# Side-chain replacements in a nanobody against Helicobacter DsbC

The nanobody covered a surface of loops, a short stretch of strand and hydrophobic helix faces on its target, the putative thiol:disulfide interchange protein DsbC from Helicobacter. All structures and outcomes described here were computed, and none was confirmed by experiment.

Target sequence: MRFFSGLFLALGLFFVGCKDDKKIDSNAFSSGKEMQQDAKDAAQNIDKKSYAGLEGVFQDTGDITANGKYLLLVFGKNNCSYCEKLKNDLKKHKDLQEELKKDFSPYYINISYEKTHNFSFSDHQSAKVMTSQLANNIYSIRVTPTLIFGEKDGKTILEIPGYVRPEEFQKILAFITEGSWKKAKDAKERMGLLRKYLN

Starting nanobody: QVQLVETGGGLVQPGGSLRLSCTASGFTFSNSFWNWVRQAPGKGLEWLSSISDFSDSGLYADSVKGRFTISRDNAKNTLYLQMNSLQPDDTAVYFCAKIVFPSFLDVEVYWGQGTQVTVSS

Modelled complex:
């Protein structure tokens, strides 16, 4: 085959195996020494400046849960111009901020930092996961920004690689809350439905 | 314009090693990632490995996991594939590709011309 769609290749690479309910060894970081409380506080807050001015939208990443809503993980990094553009757009669009807070549980995950997240999806299931494990192993992030939308039980609905304009962002939120994606068999078909919805 | 050029292909005996390189020009984006893909004679494209511009770890297809290692040098704008323990069924044209997401709706794929790898006694 000399021709293939770059879109299908890219989508195929991004839809590989996100675990929607995973038991992770909570003792991965037990070394027999406890950190001092001041050092623990600094480590847990290392990423908070990443969403400065958006603390009313993005929640503390120490505890990641859907909280009865749709989960949104926005993966970004330092020195990412499109990540800054996305955040600046959110600051300017109060309607978008309110839509996010209404039906979504949003988190901004800066992959330039490494910290422990307590990841909870089921009523009785939680796991401690490092930022690199979330980005590399669970969600296989290849570009920033990348938006991961999840169901209330943690199963991935959509993976959106790249910058999203405010108008597109609002339509994606509506697509998820309206629920037409539920008739799709898999992530590839859900993305196809989204593309039709955005046209 | 974006241009990708692969080098390092050739003839190698079973069990041997090769290192492929792919040099890009015109890329300045953090919104893209690297890929290696191969096409064996008479077969379709097979994705082998991917790596981002910001991670030191790559992803691998099961067929090459443990034998192939993807890496990059951002200063040289160059992607590498270290191929070890090569077998005759690794014979293919090897392509590098860079997938770019300027926005969610504007996916672009840039291909190199490919480099032949032949594993034969």
């Amino acid at each position: 085959m000399r021709f293939f769609s770059g879109l299908f290749l890219a989508l195929g690479l991004f839809f590989v195996g996100c675990k929607d309910d995973k038991k992770i060894d909570s003792n991965a970081f037990s070394s027999g020494k406890e950190m001092q409380q001041d050092a623990k506080d600094a480590a847990q807050n290392i990423d908070k400046k990443s969403y400065a001015g958006l603390e009313g939208v993005f929640q503390d990443t120490g505890d990641i849960t859907a909280n009865g809503k749709y989960l949104l993980l926005v993966f970004g990094k330092n020195n990412c111009s499109y990540c800054e553009k996305l955040k600046n757009d959110l600051k300017k669009h109060k309607d978008l901020q309110e839509e996010l807070k209404k039906d979504f549980s949003p988190y901004y995950i800066n992959i330039s930092y490494e910290k422990t997240h307590n990841f909870s999806f089921s009523d009785h299931q939680s796991a401690k996961v490092m930022t690199s494990q979330l980005a590399n192993n669970i969600y296989s992030i290849r570009v920033t920004p990348t938006l991961i939308f999840g169901e209330k039980d943690g199963k991935t609905i959509l993976e959106i690689p790249g910058y999203v304009r405010p108008e597109e962002f609002q339509k994606i939120l509506a697509f998820i809350t309206e629920g037409s994606w539920k008739k799709a068999k898999d992530a590839k078909e859900r993305m196809g439905l989204l593309r039709k919805y955005l046209n | 314009q974006v241009q990708l050029v692969e080098t390092g292909g050739g003839l190698v005996q079973p069990g041997g090693s090769l290192r492929l390189s792919c040099t890009a020009s015109g890329f300045t984006f953090s919104n893209s990632f690297w890929n290696w893909v191969r096409q064996a004679p008479g077969k379709g494209l097979e994705w082998l490995s991917s790596i981002s511009d910001f991670s030191d770890s790559g992803l691998y297809a099961d067929s090459v996991k443990g034998r192939f290692t993807i890496s990059r040098d951002n200063a040289k704008n160059t992607l590498y594939l270290q191929m070890n323990s090569l077998q005759p069924d690794d014979t293919a044209v090897y392509f590098c590709a860079k997938i770019v997401f300027p926005s969610f709706l504007d996916v672009e794929v840039y291909w190199g011309q490919g480099t032949q790898v032949t594993v034969s006694s």

In the starting model, the binder's CDR1 and CDR2 loops met the target around Tyr82 and Arg142. CDR3 reached target Ile160 to Tyr163 and the C-terminal helix, while the framework lay against the target's N-terminal segment. Each round was built on, and compared with, the current lead, meaning the best design up to that point.

1. The binder was altered by L105Y, and its predicted grip on the target loosened greatly. Leu105 in CDR3 had rested against target Glu168. The larger, stiffer tyrosine may not have fitted there, but the variant could not be placed reliably enough to tell. The starting design remained the current lead.

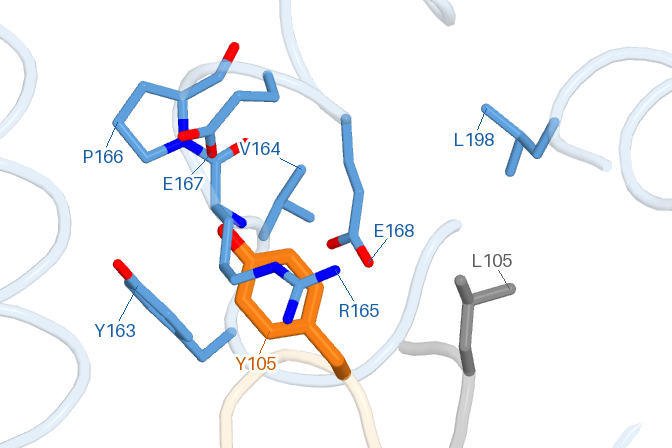
L105Y laid onto the earlier pose near target Tyr163, Glu168 and Leu198, with the old side chain gray, the new one orange and target residues blue. The close-ups each come from a single predicted structure, whose polar contacts are dashed; only those that persist from model to model count as bonds in the text.

2. As far as predicted binding went, I99Y+V109L was detrimental. In CDR3, Ile99 had only grazed target Ala10 and Leu13, and Val109 had grazed target Gly6. Both replacements added bulk beside the N-terminal segment, so crowding was possible, though the uncertain model implicated neither one individually. Both were dropped.

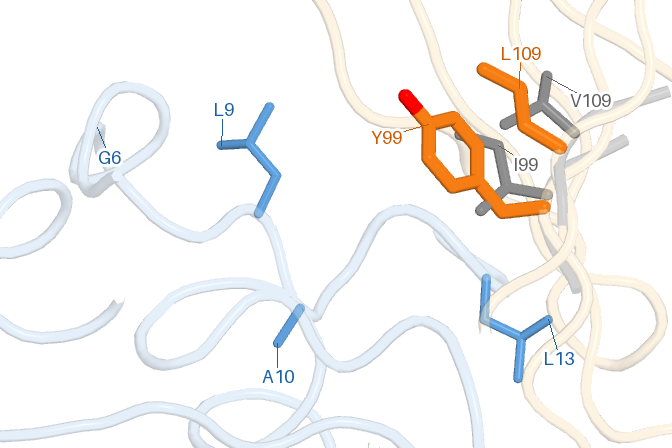
I99Y+V109L with target Gly6, Leu9, Ala10 and Leu13.

3. Under S50L+S103M, the modelled interaction was strongly disfavoured. Ser50 in CDR2 had made slight contact with target Arg142, as had Ser103 in CDR3 with target Tyr163. Two small polar side chains became larger and hydrophobic, and no dependable pose emerged to show which mattered. The pair was set aside.

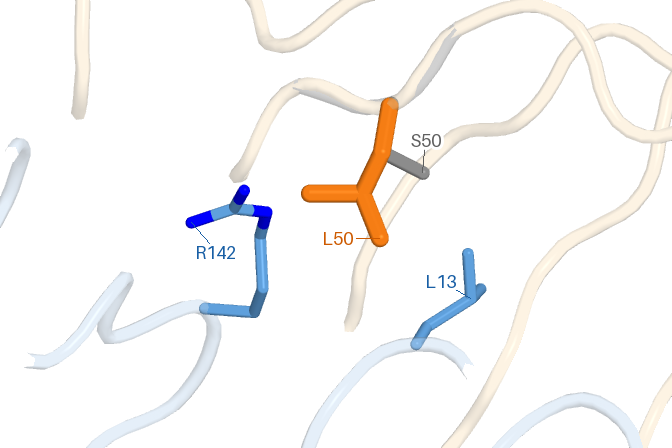
S50L laid onto the earlier pose, with target Leu13 and Arg142.

4. N31V+S32M altered CDR1, and the predicted grip became much looser. Binder Asn31 had leaned on target Tyr82, while Ser32 had brushed target Arg142 and Val143. Losing the amide or forcing in a long methionine could have been responsible, but the variant's placement was too doubtful to say. Neither was kept.

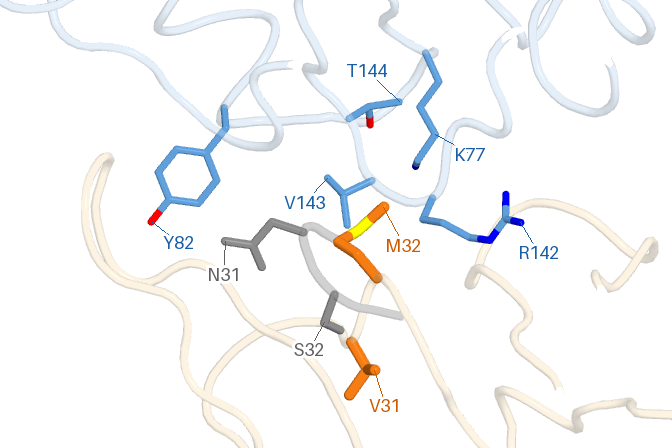
N31V+S32M laid onto the earlier pose, with target Tyr82, Arg142 and Val143.

5. For predicted binding, S50R+F101Y was highly detrimental and was rejected. Arginine at binder position 50 brought a positive charge near target Arg142. Tyrosine added a hydroxyl to a CDR3 ring that had sat against nonpolar target Phe14, Val143 and Pro161. Charge repulsion and burial of a polar group were both plausible costs, with no trustworthy pose to separate them.

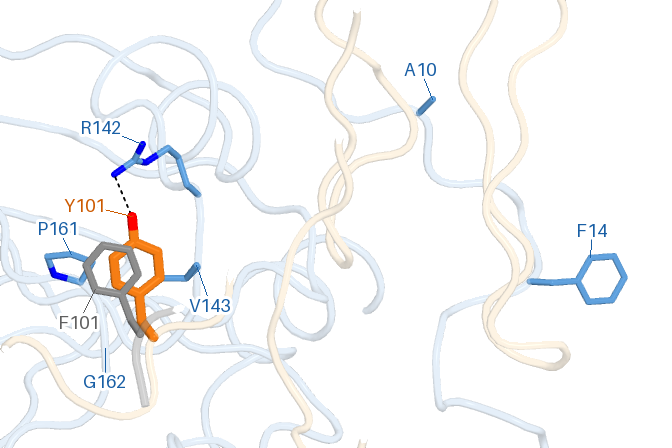
F101Y with target Phe14, Val143 and Pro161.

6. With F54P, the computed interaction was heavily disfavoured. Phe54 in CDR2 had nestled among target Lys77, Ile111, Ile141, Arg142, Val143 and Thr144. The variant had no reliable placement, probably because proline could not fill the space of the aromatic ring; it may also have distorted the loop. Phenylalanine stayed.

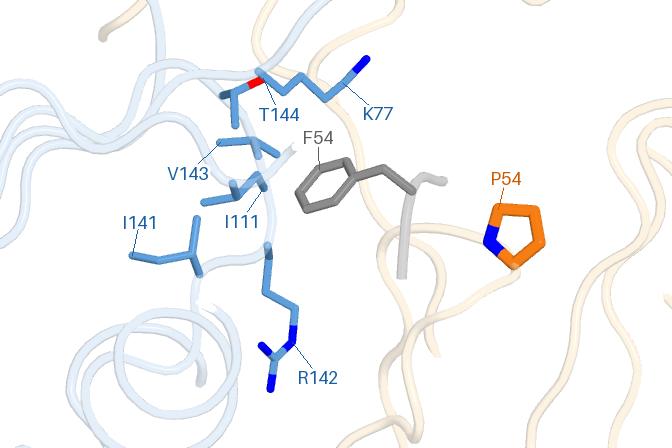
F54P laid onto the earlier pose, with target Lys77, Ile111 and Ile141 to Thr144.

7. The binder was altered by F33L, which sharply loosened its predicted hold. Phe33 in CDR1 had lain against target Phe14 and Arg142, and the variant's pose was uncertain. Since leucine is also hydrophobic, the result suggested a need for the size or flat face of the ring, which suits both aromatic and arginine neighbours. The starting design was still the current lead.

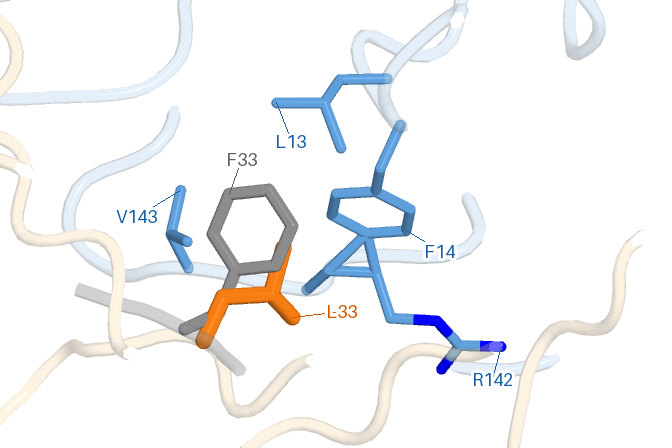
F33L with target Leu13, Phe14, Arg142 and Val143.

8. As far as predicted binding went, L59F+P102F was beneficial, and it became the current lead. In CDR2, Leu59 had skimmed target Asn136, Ser140 and Arg142, whereas the broader Phe59 pressed against them. In CDR3, Phe102 touched target Tyr82 and Tyr163 as lightly as proline had. The pose also shifted, bringing binder Leu45, Phe101 and Ser103 against target Leu11, Gly162 and Tyr163, respectively. Neither replacement was tried alone, so the gain belonged to the pair.

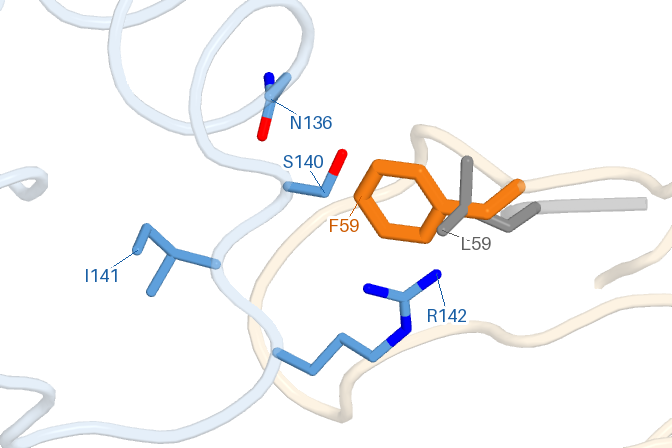
L59F with target Asn136, Ser140 and Arg142.

9. Under S50D, the modelled interaction was favoured. Binder Ser50 by now rested against target Arg142, and aspartate kept that contact while adding a salt bridge. Pairing opposite charges apparently outweighed a lost contact between binder Ser57 and target Asn136. This reading also fitted the poor showing of the pairs containing leucine or arginine here. Asp50 was carried forward.

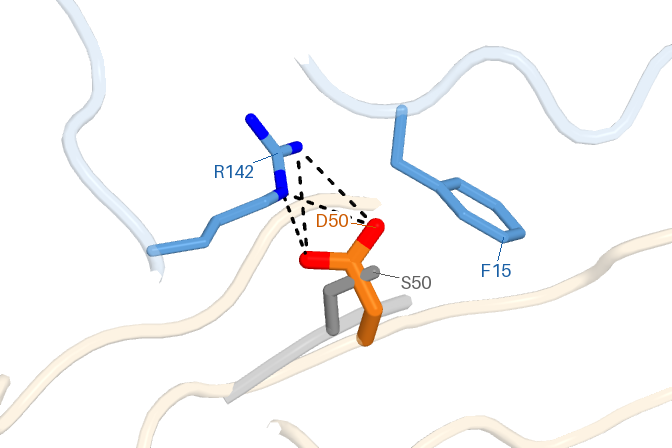
S50D with target Phe15 and Arg142.

10. The current lead was altered by S30D, and its predicted grip tightened. Ser30 in CDR1 had scarcely reached target Lys77. Asp30 formed hydrogen bonds with target Ser81, including to its backbone. A carboxylate is a good acceptor for hydroxyl and backbone NH groups, which likely explained the gain. The replacement joined the current lead.

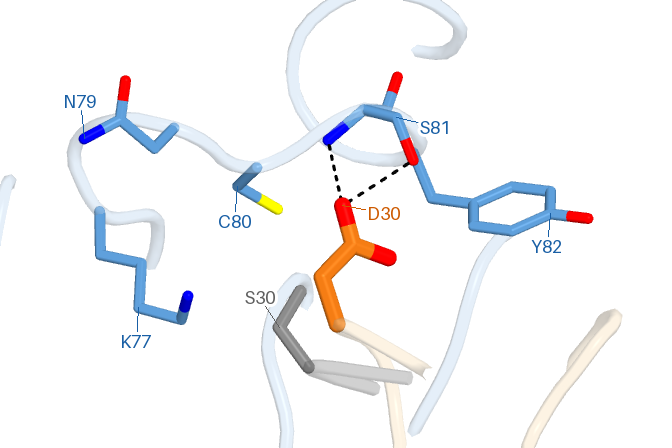
S30D with target Lys77, Asn79, Ser81 and Tyr82.

11. In terms of predicted binding, F54E was severely detrimental. Of the ring's packing partners, glutamate retained only target Lys77. The pose moved, and binder Asn31 gained a hydrogen bond to the backbone of target Thr144. However, binder Asp30 lost a hydrogen bond to target Ser81, and binder Ile99 and Trp111 parted from target Phe8 and Phe4. As with proline, losing the ring's broad hydrophobic contact was the likely cost, and Phe54 was retained.

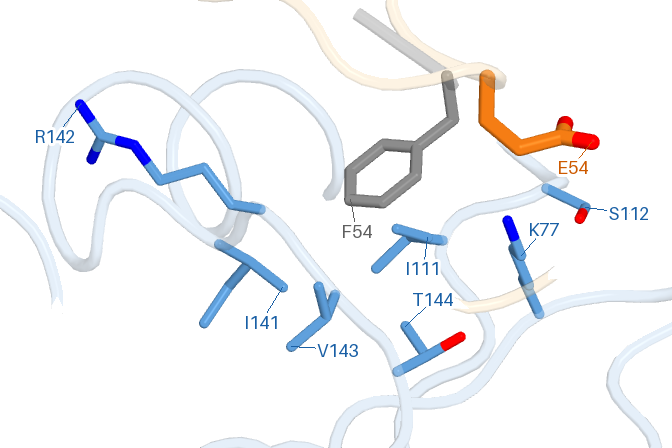
F54E with target Lys77, Ile111 and Ile141 to Thr144.

12. Under L105Q, the computed interaction was essentially unaffected. Binder Leu105 had lain against target Glu168 and Leu198. Glutamine kept the Leu198 contact and hydrogen-bonded to target Glu168 and Asn199, while binder Ile99 lost touch with target Phe8. The new bonds may merely have replaced bonds to water. Together with round 1, this suggested that a slim, flexible side chain fitted better than a ring. The current lead kept leucine.

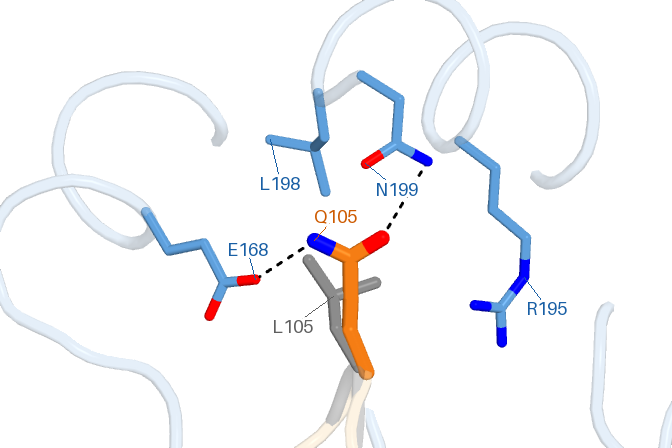
L105Q with target Glu168, Leu198 and Asn199.

13. CDR3 was altered by F104Y, and the predicted grip loosened. Binder Phe104 had nestled among target Ile160, Pro161, Met191, Leu194, Arg195 and Leu198. Tyrosine preserved its backbone-to-backbone hydrogen bond with target Tyr163 but lost Pro161, Leu194 and Arg195. Binder Ile99 and Leu105 also left target Phe8 and Leu198. The hydroxyl seemed poorly suited to this largely nonpolar pocket, and the variant was dropped.

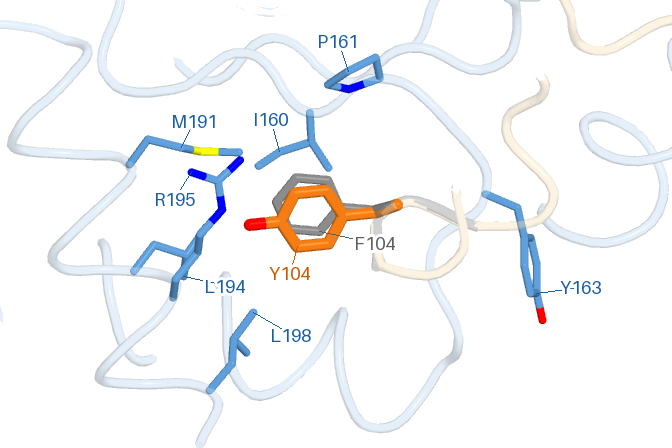
F104Y with target Ile160, Tyr163, Met191, Leu194 and Leu198.

14. For predicted binding, F104L was very detrimental. Leucine reached only target Ile160, Leu194 and Leu198, and the backbone bond to target Tyr163 disappeared. Binder Ser103 and Leu105 also lost their contacts with target Tyr163 and Glu168. Since tyrosine had cost less, a full ring probably helped both to fill the pocket and to hold CDR3 in position. Phe104 remained.

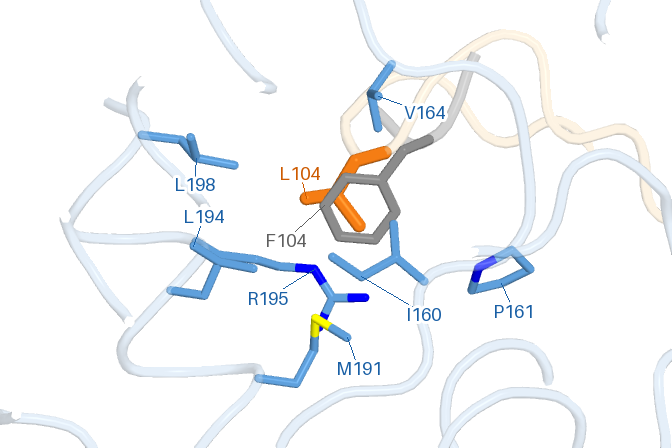
F104L with target Ile160, Pro161, Leu194 and Leu198.

15. With S32A, the modelled interaction was about the same. Like serine, alanine at this CDR1 position only brushed target Arg142 and Val143, suggesting that the hydroxyl contributed little. The current lead kept serine.

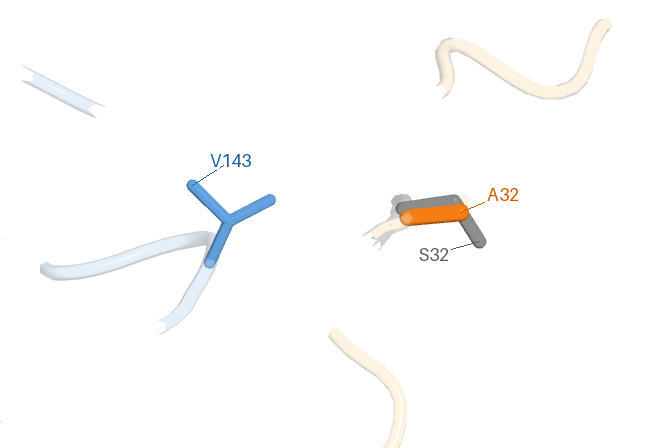
S32A with target Val143.

The best design overall carried S30D+S50D+L59F+P102F. Its predicted binding was far better than that of the starting design, and its interface was modelled with confidence.

Final nanobody: QVQLVETGGGLVQPGGSLRLSCTASGFTFDNSFWNWVRQAPGKGLEWLSDISDFSDSGFYADSVKGRFTISRDNAKNTLYLQMNSLQPDDTAVYFCAKIVFFSFLDVEVYWGQGTQVTVSS

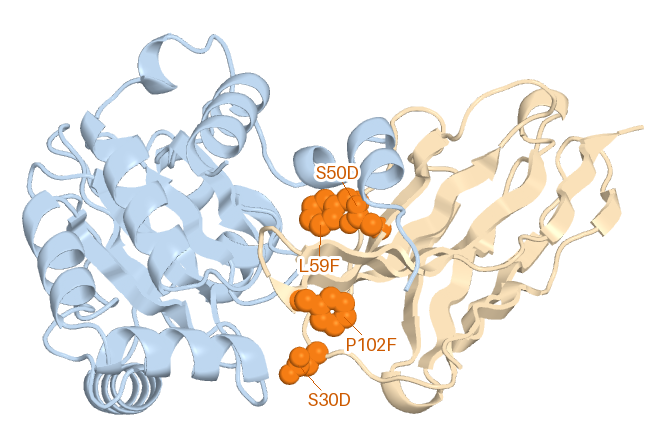
The whole final complex, with the target pale blue, the binder pale orange and the side chains that differ from the start as orange spheres.

Against this target, the predictions favoured an aromatic core on the binder. Phe54 fitted beside target Ile111 and Ile141 to Thr144, Phe104 between target Ile160 and the C-terminal helix, and Phe33 against target Arg142. Around that core they favoured short acidic side chains with specific partners: Asp50 for target Arg142 and Asp30 for target Ser81. Binder Phe59 and Phe102 were favoured as a pair, while position 105 accepted leucine or glutamine and position 32 serine or alanine.

The predictions argued against trading the core rings for smaller or more polar side chains, and against tyrosine at binder position 105. Leucine or arginine at 50, valine at 31, tyrosine at 101 and extra bulk at 32, 99, 103 or 109 also fared poorly, but only in pairs, so their individual costs remained unknown.